The target was argininosuccinate lyase from Limimaricola.

Target sequence: MQVFRPFLFAAALVPLLATTALAETETLQVRNRSGVDLVRMFASPVTDEYWRDDLLGEYVLPSGRNADVTIRNVSECLYDLLMMFSDGAVVPGRVDVCESERFTIQP

Starting binder sequence: MRTVYKKDYKLVRKKRMKNSVFYMYENEEGIELFILVMEKDGKTNVNATLEYKGKIYIKEFENEEEVKSFEVED

Co-folded model of the target and the binder:
């Protein structure tokens, strides 16, 4: 009188759905081709009222170089960018962090 | 040469950080005007940025009310 089957359904489904939805992280390769050092790069969803922390931290991205930045807690795809350069320029941008692997800063 | 007027732009969003406010405006053509107002050491600095046809135009002002227009290449 044992109606026990191997439990395929109990182990796999519940943890997968709950954890992935709450902790999505994206990586974006920033390519600086502007001719000037990139000193700060802020990003936030277009719907946020506040900029999130600087994606570069203390790192300065020289022109001609690339950096992989991590965008955490992604619940929306469209992000505003604010880039600050060593010459004092402040340049806005926008990126779809869900579909874009790269963001290139032109001169 | 074309003159772009701030009065023809509508505010789309604004974002804050500690001592600054970023205003993002858009006109009927979908061209964006970005205004950064910063407060530092009791002084206000205003940067206005416009991208038009692949060129970036940046102007500095002492206050937001002075941001009226840009001259851009058509």
């Amino acid at each position: 009188m044992q109606v026990f089957r191997p439990f395929l359904f109990a182990a796999a489904l519940v943890p997968l759905l709950a954890t992935t939805a709450l902790a999505e992280t994206e990586t974006l390769q920033v390519r600086n081709r502007s001719g000037v050092d990139l000193v700060r790069m802020f990003a936030s969803p277009v719907t946020d009222e506040y900029w999130r922390d600087d994606l570069l931290g203390e790192y300065v991205l020289p022109s001609g170089r690339n950096a992989d930045v991590t965008i955490r807690n992604v619940s929306e795809c469209l992000y505003d960018l604010l880039m600050m350069f060593s010459d004092g320029a402040v340049v806005p941008g926008r990126v779809d962090v869900c579909e874009s692997e790269r963001f290139t800063i032109q001169p | 040469m074309r003159t772009v007027y701030k009065k023809d732009y509508k505010l789309v969003r604004k974002k804050r950080m500690k001592n600054s406010v970023f205003y993002m405006y858009e006109n009927e053509e979908g061209i964006e005007l970005f205004i950064l107002v910063m407060e530092k050491d009791g002084k206000t600095n205003v940067n206005a940025t416009l991208e038009y046809k692949g060129k970036i135009y940046i102007k500095e002002f002492e206050n937001e009310e002075e941001v009226k227009s840009f001259e851009v290449e058509d």

All structures and effects on binding described here were computed predictions, not measurements.

The first mutant changed the binder's K to R at position 15, F to I at position 22 and M to E at position 24. K15 had formed a salt bridge with target D80, F22 had rested on target W51 and L82, and M24 had touched D80. Predicted affinity was far lower than for the starting design. No reliable pose emerged, and the loss could not be assigned to any one edit.

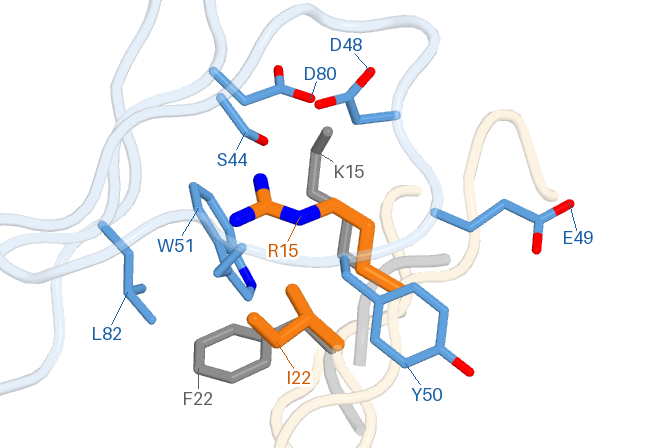
K to R at position 15 and F to I at position 22 on the earlier pose, with old side chains gray, new ones orange and target residues, including W51, D80 and L82, blue. These views use one predicted model apiece and draw its polar contacts as dashes; a bond that most other predictions lack is treated as absent in the text.

The next mutant carried only K to R at position 15. Besides pairing with target D80, the lysine had hydrogen-bonded to target S44 and the backbone of P45 and D48. Introduced into the starting design, the edit produced a large loss in predicted binding, again without a dependable pose. Arginine kept the charge, so its broad, flat tip probably could not fit where lysine's compact amine had.

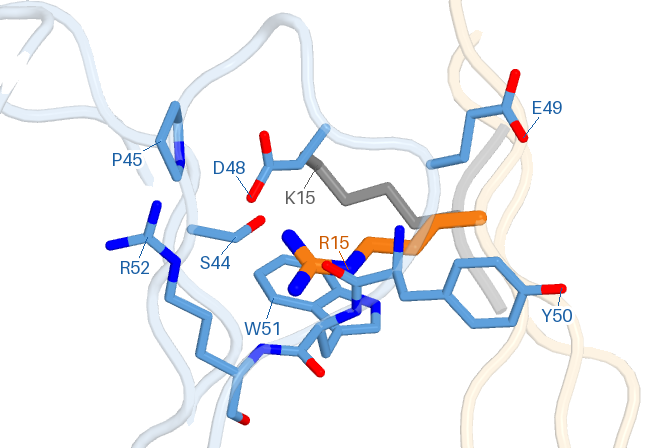
K to R at position 15 on the earlier pose, near target S44, P45, D48 and W51.

Another mutant combined Y to F at position 9, F to Y at position 34 and I to L at position 56. Binder Y9 had sat in a loop without lasting target contact, F34 had lain against target L82 and P92, and I56 had grazed target V91. This mutant was a better predicted binder than the start and became the parent sequence. Y34 kept the P92 contact, binder K15 gained one with target Y50, and binder T49 lost its hydrogen bond to the target's V90 backbone. Position 34 was the most engaged of the edited sites, but this comparison could not apportion the credit.

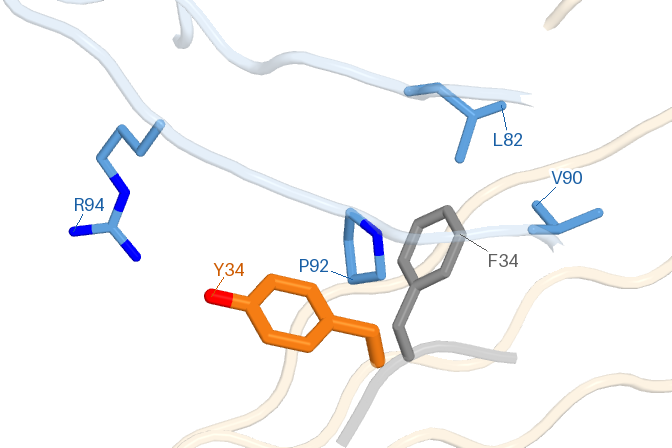
F to Y at position 34, with target L82, V90, P92 and R94.

K to E at position 7, M to F at position 17 and N to F at position 47 came next. Binder K7 had made no stable target contact, M17 had leaned on target F42 and W51, and N47 had brushed target V90. The predicted effect on binding was strongly unfavorable. F17 kept the same partners, F47 pressed against V90, and E7 stayed unengaged, so the contacts did not explain the loss.

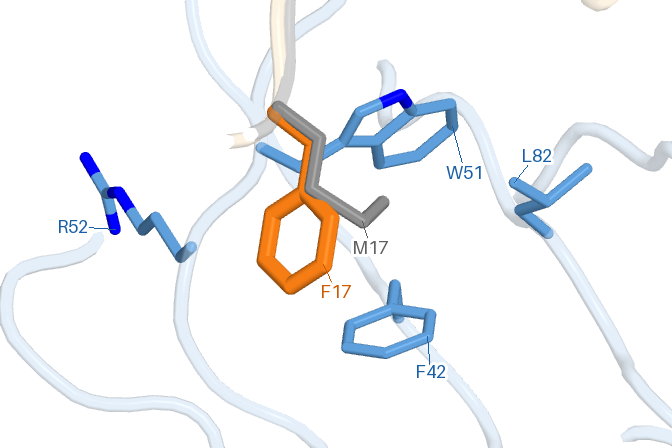
M to F at position 17, with target F42, W51, R52 and L82.

E to N at position 32 replaced a glutamate on the binder's fourth strand that had formed a salt bridge with target R94. Taken on its own, the edit appeared to favor predicted binding, and it entered the parent sequence. N32 had no regular partner, but the packing shifted: binder F22, Y34 and L36 gained target V90, V91 and M84 respectively, while other contacts lapsed, including that of F22 with target W51. Releasing the salt bridge may have let the sheet settle differently on the target's nonpolar strands.

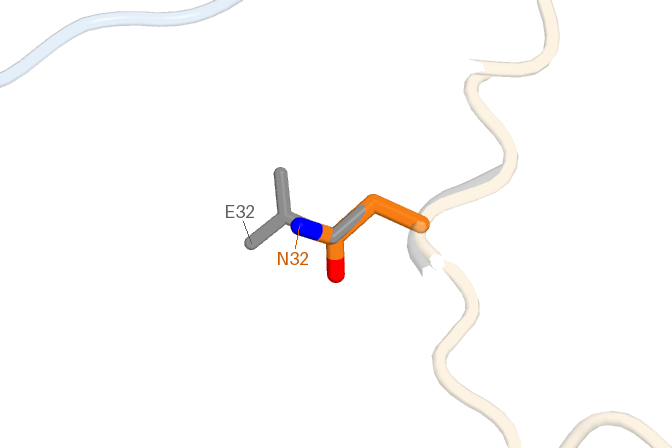
E to N at position 32, with the old binder laid onto the new pose and no target residue close enough to draw.

The following mutant carried K to E at position 15, F to L at position 22 and M to F at position 38. Binder K15 had held its polar network around target D80, F22 had covered target L82, V90 and P92, and M38 had lacked a steady partner. Computed affinity fell far below that of the parent sequence, and the binder could not be placed with confidence. A negative charge facing D80 was a plausible cause, although the other edits may have contributed.

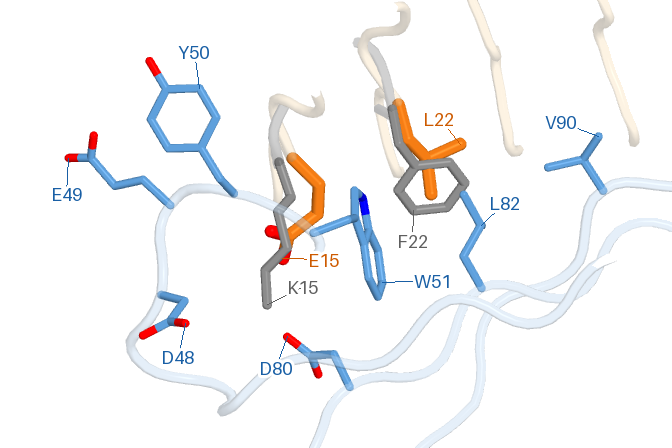
K to E at position 15 and F to L at position 22 on the earlier pose, near target W51, D80, L82 and V90.

I to S at position 58 altered a residue on the binder's sixth strand that had lain across target D87, G88 and A89. Introduced into the parent sequence, it produced a loss in predicted binding. The serine hydrogen-bonded to the G88 backbone, but that apparently did not repay the lost packing of the larger, nonpolar isoleucine.

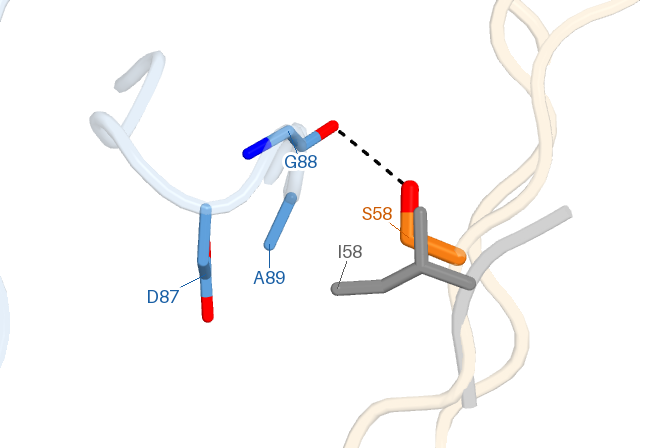
I to S at position 58, with target D87, G88 and A89.

Y to K at position 34 replaced the ring that had rested on target V91 and P92. The mutant was predicted to be a much worse binder than the parent sequence, and it had no trustworthy pose. A flexible, charged side chain was probably a poor match for this nonpolar patch, since burying a charge without a partner is costly.

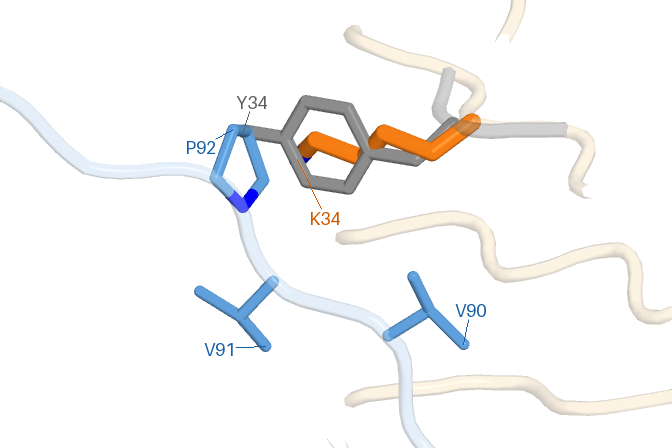
Y to K at position 34, with target V90, V91 and P92.

Y to F at position 34 removed only the hydroxyl from the same tyrosine over target V91 and P92. Its computed effect on binding was strongly unfavorable. F34 retained P92 but not V91, and contacts shifted elsewhere, with binder K15 losing target Y50 and binder F22 trading target V90 for W51. This edit isolated a preference for tyrosine in this background. The hydroxyl may have influenced how the binder was seated, though it showed no hydrogen bond to the target.

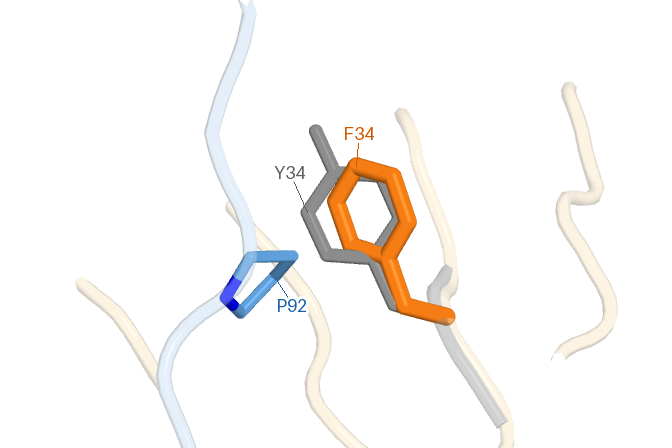
Y to F at position 34 beside target P92, with the old binder laid onto the new pose.

F to H at position 22 was then joined with L to M at position 36 and L to M at position 56. Binder F22 had contacted target L82, V90 and P92, L36 had met target M84 and V90, and L56 had touched target V91. Taken together, the edits appeared to strongly disfavor predicted binding. H22 lay against target W51 and hydrogen-bonded to it, M36 only skimmed V90, and M56 kept V91. Binder N47 also lost a hydrogen bond to the target's G88 backbone. Thinner coverage of the nonpolar surface was a likely cause, though no edit was tested alone.

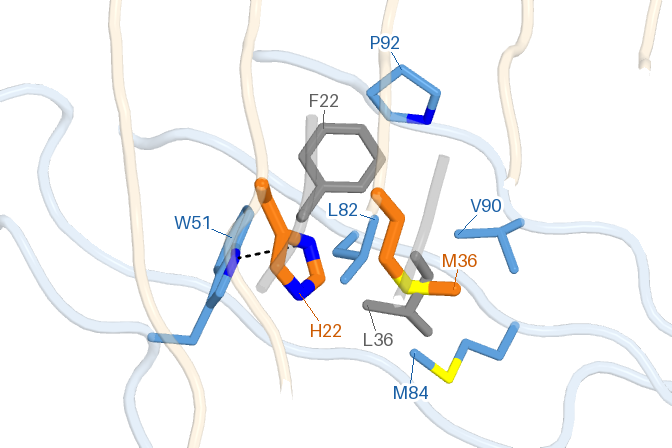
F to H at position 22 and L to M at position 36, with target W51, L82, M84, V90 and P92.

M to F at position 24 changed a residue on the binder's third strand that had only just reached target P92. Predicted affinity was far lower than for the parent sequence. F24 found no lasting target contact, and binder Y34 lost target V91. The rigid ring may have disturbed its neighbors, but these small contact changes did not account for so large a drop.

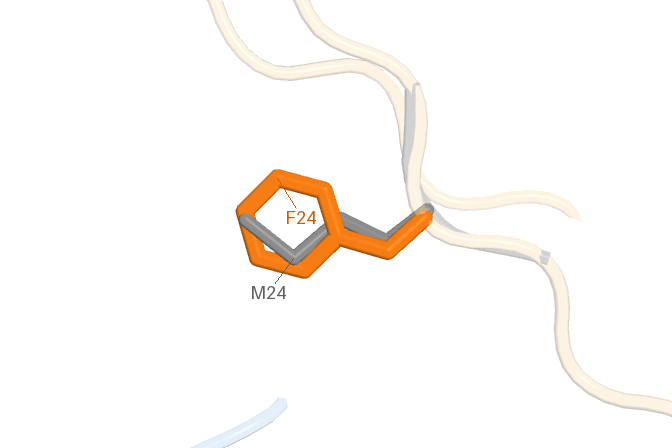
M to F at position 24, with the old binder laid onto the new pose and no target residue near enough to show.

K to L at position 15 put a nonpolar side chain where lysine had bonded to target S44 and D80 and lain along E49, Y50 and W51. In the parent sequence, it produced a large loss in modelled binding and left no reliable pose. With arginine also rejected, and glutamate part of another large loss, the site seemed to need lysine's particular combination of reach, positive charge and small tip.

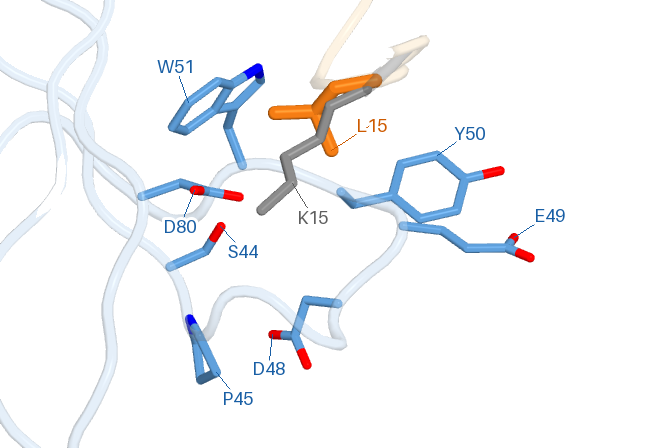
K to L at position 15 on the earlier pose, near target S44, Y50, W51 and D80.

I to L at position 35 changed a fourth-strand residue with no sustained target contact. The mutant was a better predicted binder than the parent sequence and replaced it. L35 did not engage the target either, so the contacts offered no explanation. An effect on the binder's own packing was one possibility.

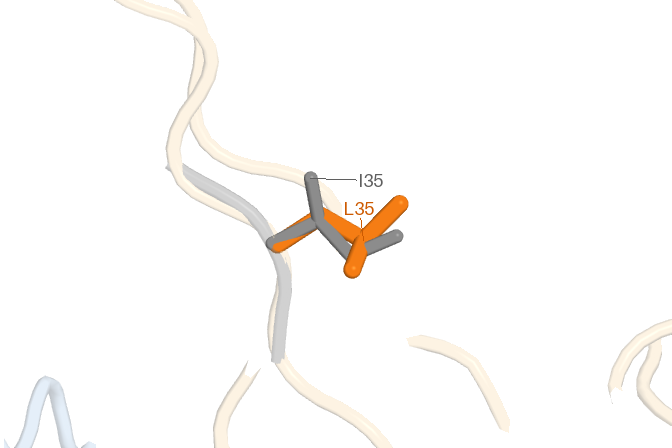
I to L at position 35, with no target residue close enough to draw.

S to G at position 20 removed a third-strand side chain that had no regular partner on the target. The predicted effect on binding was favorable, and the edit was carried forward. G20 remained unengaged, but binder K15 gained a backbone hydrogen bond with target W51, binder F22 moved from target V90 to W51, and binder T49 settled against V90. Binder M17 and Y34 lost target M84 and V91 respectively. Glycine's backbone freedom may have eased the fit around W51.

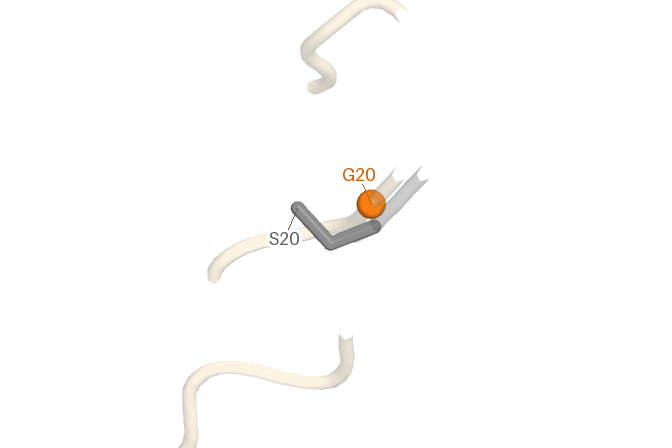
S to G at position 20, with no target residue near enough to show.

R to N at position 16 replaced an arginine that had paired backbone to backbone with target E49 and W51, rested on Y50 and formed a salt bridge with E49. Taken on its own, the edit appeared neutral for predicted binding, and the parent sequence kept arginine. N16 lost the salt bridge but preserved the rest, suggesting that backbone pairing mattered more here than charge.

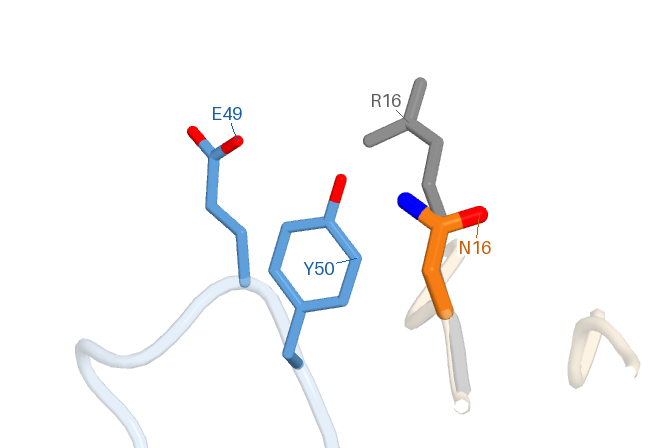
R to N at position 16, with target E49 and Y50.

F to P at position 22 replaced the third-strand ring that had spanned target W51, L82 and P92. Predicted affinity was far lower than for the parent sequence. The proline still touched W51 and L82, and binder M17 gained target F42, L82 and M84, but binder N47 and T49 lost their packing against target V90. Proline is smaller and lacks a backbone amide hydrogen, so it probably both covered less surface and distorted the strand.

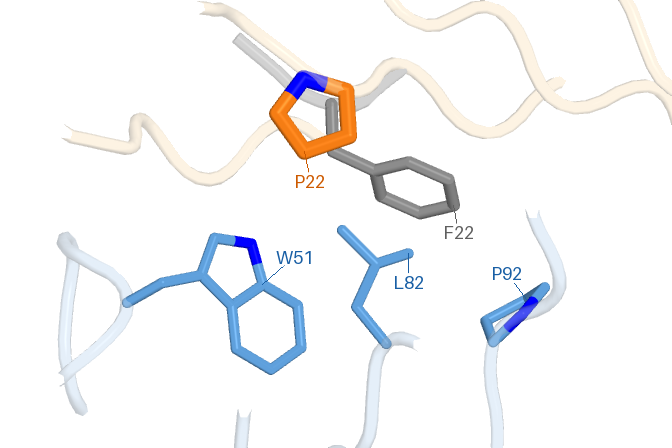
F to P at position 22, with target W51, L82 and P92.

The best design overall carried Y to F at position 9, S to G at position 20, E to N at position 32, F to Y at position 34, I to L at position 35 and I to L at position 56. It was predicted to bind far better than the start, with a confidently modelled interface.

Final binder sequence: MRTVYKKDFKLVRKKRMKNGVFYMYENEEGINLYLLVMEKDGKTNVNATLEYKGKLYIKEFENEEEVKSFEVED

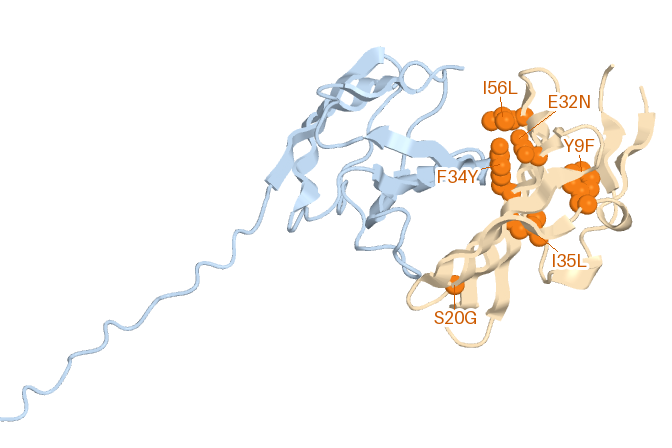
The whole final complex, with the target pale blue, the binder pale orange and side chains that differ from the start as orange spheres.

The predictions favored a binder with a precise polar anchor beside a nonpolar face. The anchor was lysine at position 15, bonded to target S44, D80 and the nearby loop backbone. Binder R13 also paired with D80, while position 16 supplied backbone hydrogen bonds with either arginine or asparagine. On the nonpolar face, the favored residues were phenylalanine at position 22 over target W51, L82 and P92, tyrosine at position 34 on P92, and isoleucine at position 58 across target D87 to A89. Binder M17 on target W51, L36 on target M84 and V90, and N47 and T49 bonded to the target's G88 and V90 backbone completed the interface, although none was varied alone. Away from direct contact, the predictions preferred glycine at position 20, asparagine at position 32 and leucine at position 35.

The predictions argued against replacing binder K15, even with arginine, and against proline at position 22, phenylalanine at position 24, lysine or phenylalanine at position 34, and serine at position 58. Outside the anchor, they tended to favor well-seated nonpolar packing over an extra hydrogen bond or salt bridge.